The target was the UPF0178 protein Clos_2709, from the Terrabacteria group.

Target sequence: MKILVDADGCPVKDIILKIAKKYHIKVVMVKNICHELHDDYAEIITVDQGRDVADITLINHTEKGDIVITQDYGVAAMALAKNAHAIHQNGWAYTDENIDELLMKRHMGQEIRRKHKKYTKIPKRTKEDDLQFERFLIHYLDENILKIRGHQDEI

Starting minibinder sequence: QLSADQRRLIRMVLRRYYRRREEKKRKAGGDSPELRAAFRRRARLFLENYNENFTEEIMEEFLAEYQ

Here is the predicted structure of the unmutated complex.
Amino acid sequence: MKILVDADGCPVKDIILKIAKKYHIKVVMVKNICHELHDDYAEIITVDQGRDVADITLINHTEKGDIVITQDYGVAAMALAKNAHAIHQNGWAYTDENIDELLMKRHMGQEIRRKHKKYTKIPKRTKEDDLQFERFLIHYLDENILKIRGHQDEI
Amino acid sequence: QLSADQRRLIRMVLRRYYRRREEKKRKAGGDSPELRAAFRRRARLFLENYNENFTEEIMEEFLAEYQ
């Protein structure tokens, strides 16, 4: 089991690395060639420019039971189709049930922007968002991934 | 201009959606126009999210495998 990250769009890389080191979980980070990313713990995969290239590479490295960290609903849908876990960087899990609603909301937002030429302002990320993600990932690992380790640690 | 990898990943998602439809069909005791329409709507939402410039022809090429 490993954690895969689209590093170009992820504001919580340091939190992921901190938690993964503590839990001894491998991290794979996919980045485009134009960004610099250096880390001694994570496996860094560099790809050519293009959103689809990074997405394809990330999902091709994704296996059953892995964890994908993404803000892209299409990438999340692909991770779920591989029977992997998908987690949003704001600290919640994608499910088969919620992803339909998320895709519908994105589709409706795109139609509103085209028709009315309105621009939706994206809220800036705060420390509360980082804390929510950190708490969520720790809880998620404890409850869903490491139950076998918890038993072994008692021995 | 979809690559082989892109087509494979798209089909993987659509296959998952179709299997979930088959589970709902089994629980409901049979097929229905509502189940078929719900699958096609869900598949179209994913395809449009994947590439907003997909034509109707491209989307129907992916959906043609499913009833």

Every structure and binding outcome here came from computation, and none was measured.

The first candidate changed the binder's arginine 16 to valine and asparagine 49 to serine, and its modelled interface was plausibly far less stable. On helix 1, Arg16 had rested against the target's Leu80 and Ala81, hydrogen-bonded to Asn83 and the Leu80 backbone, and formed a salt bridge with Asp96. Valine kept only Ala81. On helix 2, Ser49 traded the target's Leu103 and Arg106 for a hydrogen bond to the Gly74 backbone. Binder Asp5 and Met12 also lost packing. Either swap could have been responsible, and the starting design remained the current lead.

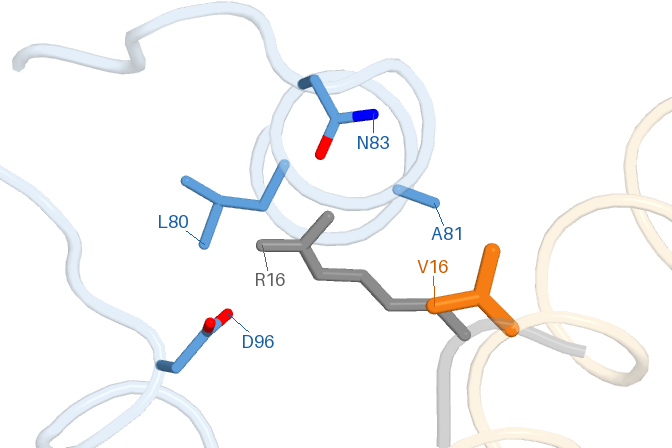
Arginine 16 to valine beside target Leu80, Ala81, Asn83 and Asp96, with the old side chain gray, the new one orange and target residues blue. In every panel, a dashed line is a polar contact in that particular model; only those that persist from model to model count as bonds in the text.

Next came aspartate 5 to arginine with asparagine 49 to tryptophan, a pair I'd call a heavy loser for predicted binding. The large indole spread over the target's Asp72, Tyr73, Gly74, Met78 and Arg106, while binder position 5 moved from target Ile56 to Asn60. Elsewhere, the binder lost hydrogen bonds to target Asp52 and Asn60 and a salt bridge to Arg114. Fitting in the bigger side chains may have disturbed their neighbours.

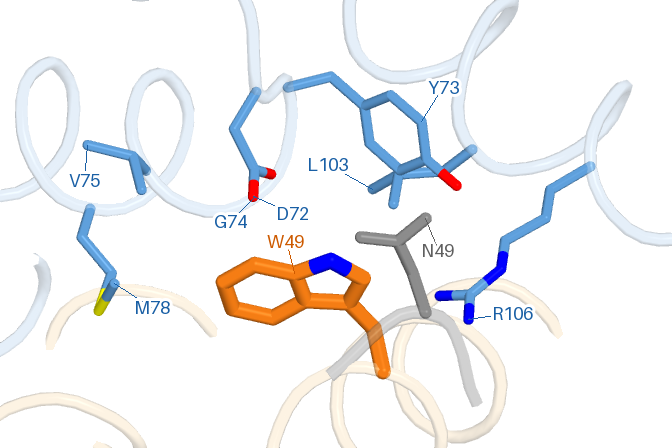
Asparagine 49 to tryptophan, among target residues including Tyr73, Gly74, Met78 and Arg106.

When valine 13 to leucine and arginine 20 to histidine were applied, computed binding went down sharply. Leu13 kept the target's Met78 and added Ala77. His20 still touched target Asp96 but, being shorter and mostly uncharged, gave up the salt bridge to Glu97. A hydrogen bond to the target backbone vanished at binder Arg42, and another appeared at Asn49. I suspect the missing charge, though neither swap was tested alone.

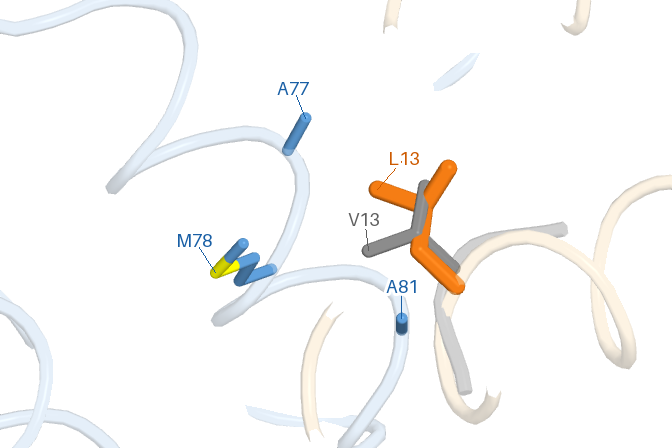
Valine 13 to leucine, with target Ala77, Met78 and Ala81.

Swapping methionine 12 to glutamate and arginine 21 to lysine greatly reduced predicted affinity. Met12 had lain against the target's Met78, Ala81 and Lys82, whereas binder Arg21 had no lasting partner on the target. This candidate could not be placed reliably, so there were no new contacts to read. A charge on a largely nonpolar patch seemed the likelier problem.

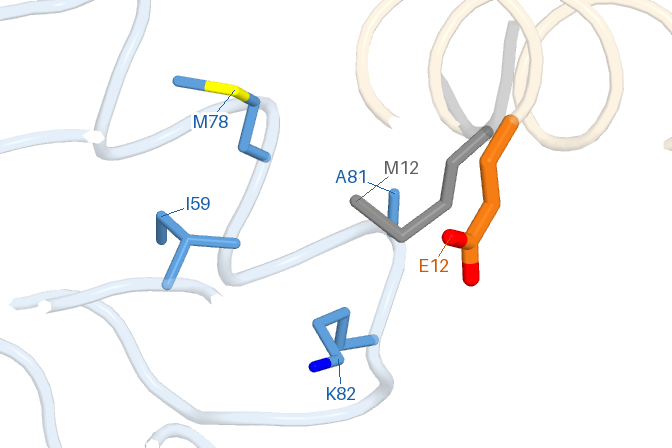
Methionine 12 to glutamate from the paired swap, with target Ile59, Met78, Ala81 and Lys82.

What about methionine 12 to glutamate alone? The predicted consequence for complex formation was a loss. Glu12 let go of the target's Met78 and only grazed Ala81 and Lys82, forming no salt bridge with that lysine. This suggested that the site wanted nonpolar packing, which a water-loving carboxylate supplies poorly.

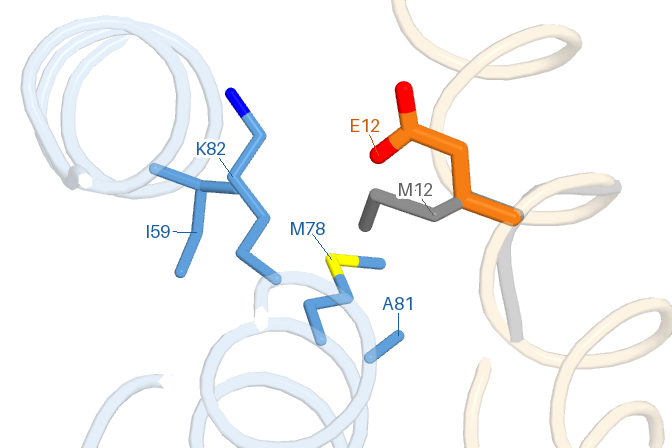
Methionine 12 to glutamate alone, with target Ile59, Met78, Ala81 and Lys82.

After glutamine 6 to glutamate, the modelled interface was plausibly about as stable as before. Packing against the target's Ile56 survived, but a hydrogen bond to its Asp52 gave way to a close approach of like charges. You might have expected a penalty, and the contacts did not explain its absence. The swap was not carried forward.

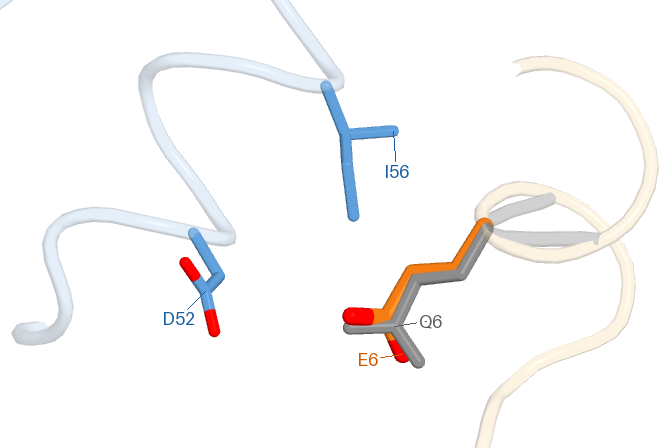
Glutamine 6 to glutamate, with target Asp52 and Ile56.

Then came arginine 16 to leucine, which I'd call a loser by a wide margin for predicted binding. No dependable bound arrangement emerged. Leucine offered nonpolar surface, but nothing to replace arginine's bonds to the target's Asn83, Asp96 and Leu80 backbone. Because this swap stood alone, it pointed directly to Arg16 as a likely anchor.

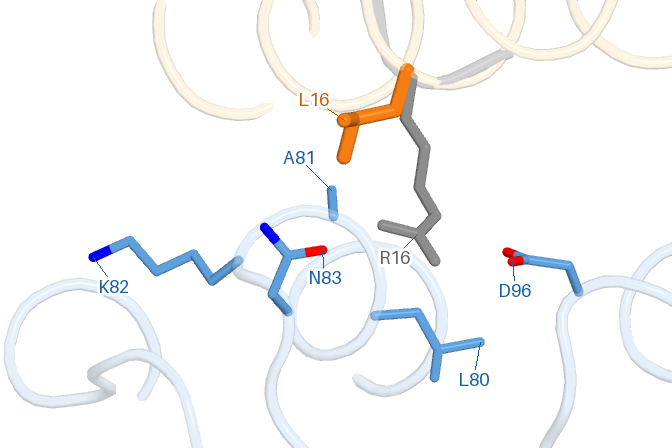
Arginine 16 to leucine, laid onto the earlier design's pose, with target Leu80, Ala81, Lys82, Asn83 and Asp96.

With arginine 16 to glutamine and tyrosine 17 to isoleucine applied together, expected binding fell steeply. Tyr17 had only brushed the target's Ala77 and Leu103, and the new complex was too uncertain to inspect. Glutamine can form hydrogen bonds but lacks arginine's reach and charge, which offered a reasonable explanation, although Ile17 may have contributed.

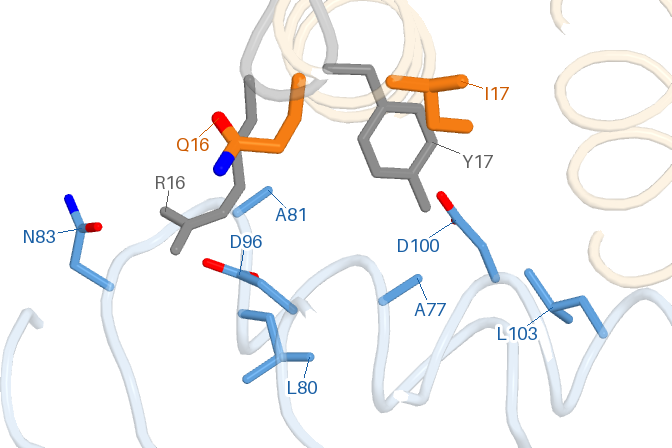
Arginine 16 to glutamine and tyrosine 17 to isoleucine, with target residues including Ala77, Leu80, Asn83, Asp96 and Leu103.

Changing the binder's methionine 12 to valine and glutamate 52 to aspartate strongly reduced modelled affinity. Both side chains became shorter. Val12 reached the target's Ala81 but no longer Met78 or Lys82. In a binder loop, the new aspartate hardly met target Arg114, where glutamate had made a salt bridge. Lost reach at either position could have mattered.

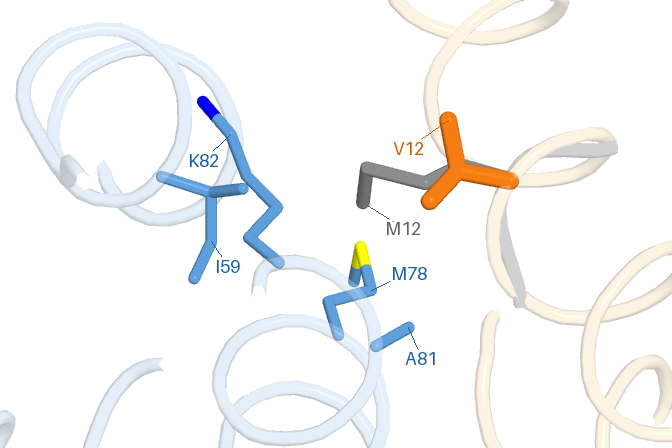
Methionine 12 to valine, with target Ile59, Met78, Ala81 and Lys82.

The next candidate carried arginine 41 to methionine and tyrosine 50 to valine, both on helix 2, and the computed consequence for complex formation was a gain. Arg41 had made no consistent target contact, whereas Met41 settled against target Met104. Val50 only skimmed the target's Asp52, Gly74 and Met78, where tyrosine had packed against Met78. Binder Phe46 now reached target Gly74, though the salt bridge to target Arg114 disappeared. Added nonpolar contact or a closer seating of the helix may have helped. Both swaps entered the current lead.

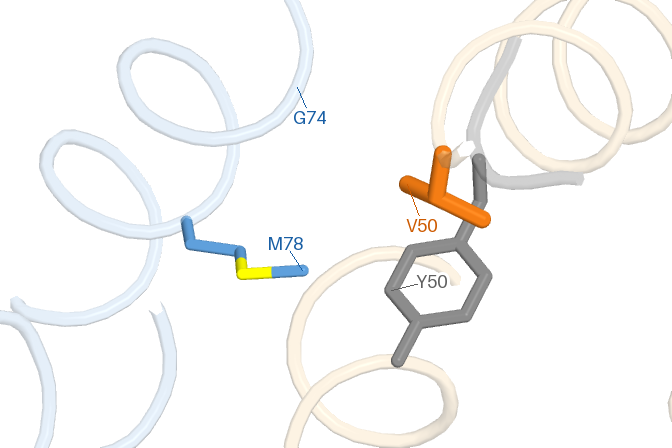
Tyrosine 50 to valine, with target Gly74 and Met78.

On that background, valine 13 to tyrosine left a predicted interface that was plausibly much less stable. Val13 had fitted against the target's Ala77 and Met78, and with tyrosine the binder found no convincing placement. The ring was probably too large for the space, a reading compatible with the earlier candidate containing Leu13.

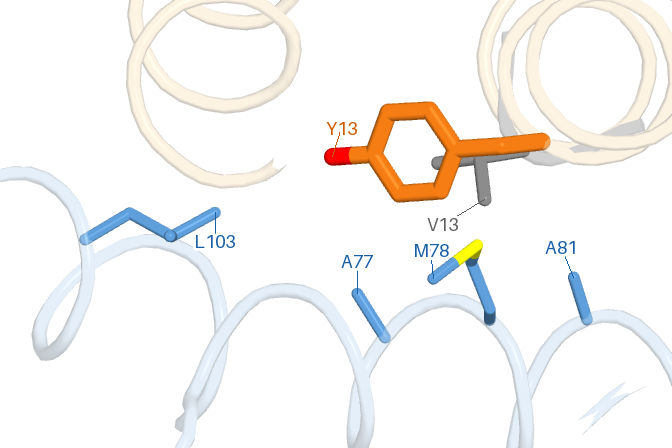
Valine 13 to tyrosine, with target Ala77, Met78, Ala81 and Leu103.

Methionine 12 to phenylalanine followed, and I'd call it a big loser for computed binding. Methionine's contacts with the target's Met78, Ala81 and Lys82 gave way to a complex with no trustworthy geometry. Apparently being nonpolar was not enough. Taken with glutamate and valine, this suggested a need for a side chain that was also long, slender and flexible.

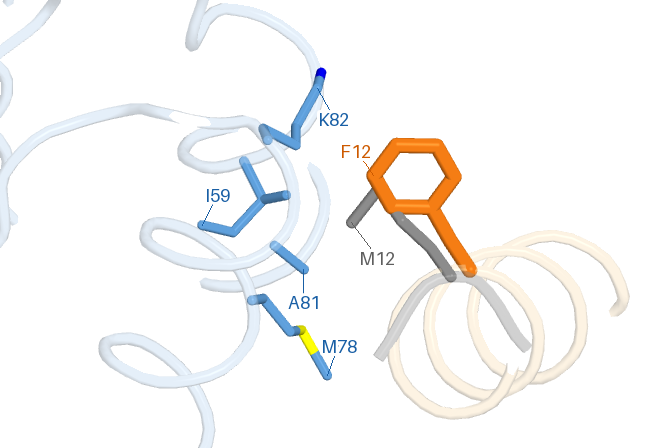
Methionine 12 to phenylalanine, with target Ile59, Met78, Ala81 and Lys82.

When aspartate 5 to proline and glutamine 6 to leucine were applied, predicted binding went up. Pro5 kept the contact with target Ile56. Leu6 leaned on target Asp52, giving up glutamine's hydrogen bond there and its contact with Ile56. Those contacts did not readily explain the gain. Proline often suits the first turn of a helix, so it may have steadied helix 1, but the two effects were not separated. Both swaps joined the current lead.

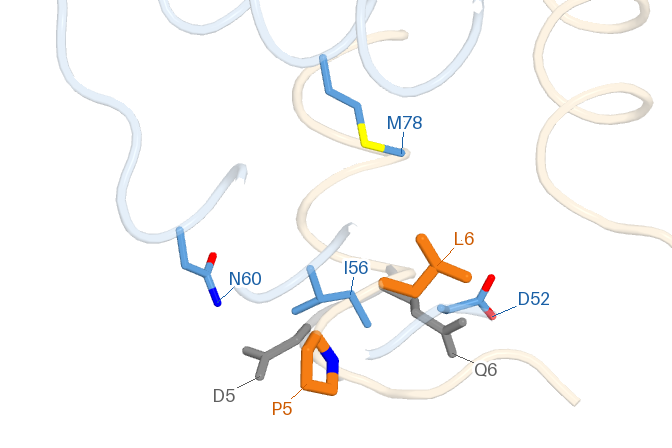
Aspartate 5 to proline and glutamine 6 to leucine, with target Asp52, Ile56, Asn60 and Met78.

Swapping leucine 6 to arginine and methionine 41 back to arginine reduced expected affinity. On paper it looked attractive, since Arg6 formed a salt bridge with the target's Asp52 and touched Ile56, while Arg41 still lay against target Met104. However, binder Phe46 lost target Gly74. Perhaps the new charge pair could not repay the lost packing and the cost of drawing arginines out of water. Leu6 and Met41 stayed.

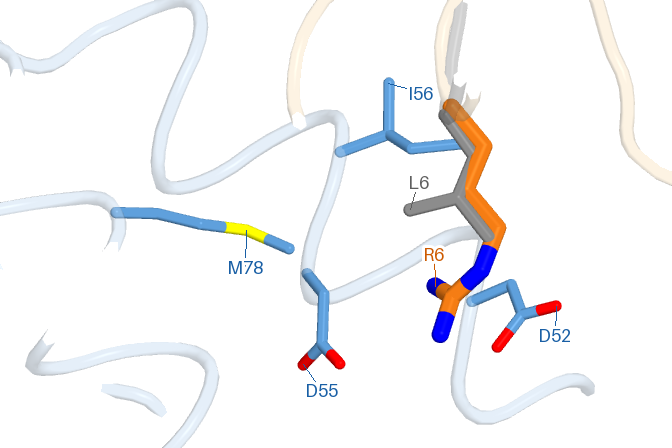
Leucine 6 to arginine, with target Asp52, Asp55, Ile56 and Met78.

For asparagine 49 to tyrosine, the modelled consequence for complex formation was a gain. In the current lead, Asn49 had touched the target's Leu103 and hydrogen-bonded to its Gly74 backbone. Tyr49 covered target Asp72, Tyr73, Gly74, Leu103 and Arg106, and hydrogen-bonded to the Tyr73 backbone. A ring with a polar tip seemed to suit this mixed surface. Tryptophan had covered similar ground without that bond, though alongside another swap. Tyr49 was carried forward.

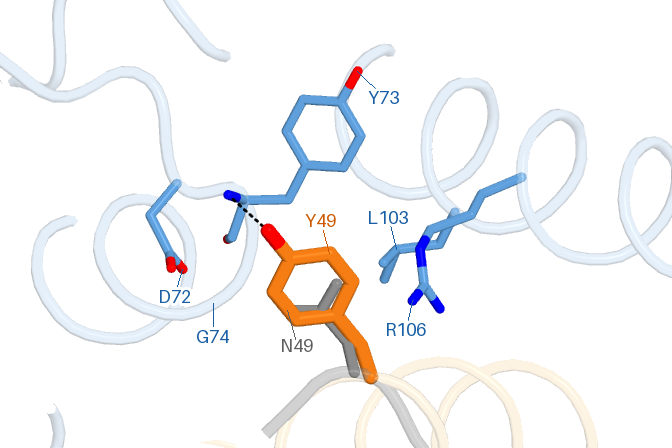
Asparagine 49 to tyrosine, with target Asp72, Tyr73, Gly74, Leu103 and Arg106.

After arginine 16 to histidine and arginine 20 to leucine, the computed interface was plausibly less stable. His16 kept packing against the target's Leu80 and Ala81 and hydrogen-bonded to Asp96, but lost the salt bridge and the bonds to Asn83 and the Leu80 backbone. Leu20 merely touched target Asp96, where arginine had paired with Asp96, Glu97 and Asp100. Binder Arg42 and Tyr49 gained hydrogen bonds, while its Val13, Leu45 and Phe46 lost some packing. Removing positive charge opposite an acidic patch was the likely cost, and neither swap was kept.

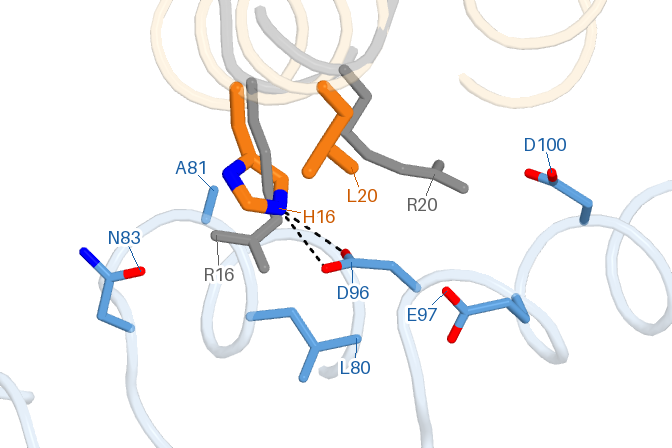
Arginine 16 to histidine and arginine 20 to leucine, with target Leu80, Ala81, Asn83, Asp96, Glu97 and Asp100.

The best design overall therefore combined aspartate 5 to proline, glutamine 6 to leucine, arginine 41 to methionine, asparagine 49 to tyrosine and tyrosine 50 to valine. It was predicted to bind far better than the start, with a confidently modelled interface.

Final sequence: QLSAPLRRLIRMVLRRYYRRREEKKRKAGGDSPELRAAFRMRARLFLEYVNENFTEEIMEEFLAEYQ

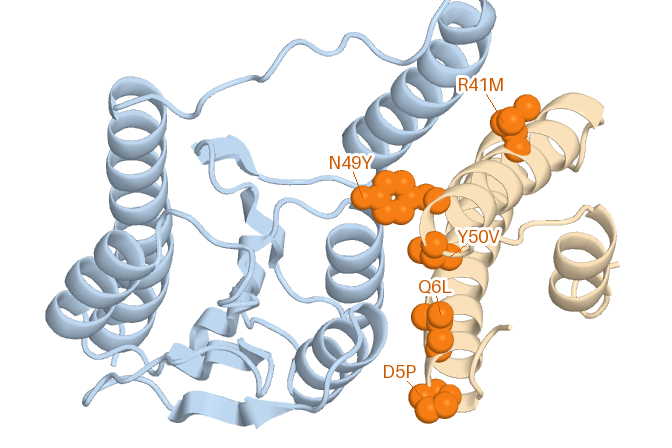
The whole final complex, with the target pale blue, the binder pale orange and the side chains that differ from the start as orange spheres.

So what did this target want? The predictions favored a nonpolar centre, with binder Leu9, Met12, Val13 and Phe46 gathered around target Met78. Beside it they favored positive charge, with binder Arg16, Arg20 and Arg42 facing the target's Asp96, Glu97 and Asp100. Along helix 2, they favored tyrosine at position 49, the only gain traced to a single swap, while binder Met41 and Leu45 covered target Met104. The binder's Pro5 with Leu6, and Met41 with Val50, were supported as pairs.

The predictions argued against replacing the binder's Arg16, against a charged or aromatic side chain at position 12, and against a bulky ring at position 13. With less certainty, because other swaps came along, they also disfavored shortening Met12 or removing the charge from Arg20. The favored course was to keep the long arginines, flexible methionine and compact valine in the middle of helix 1, and to seek extra contact around them.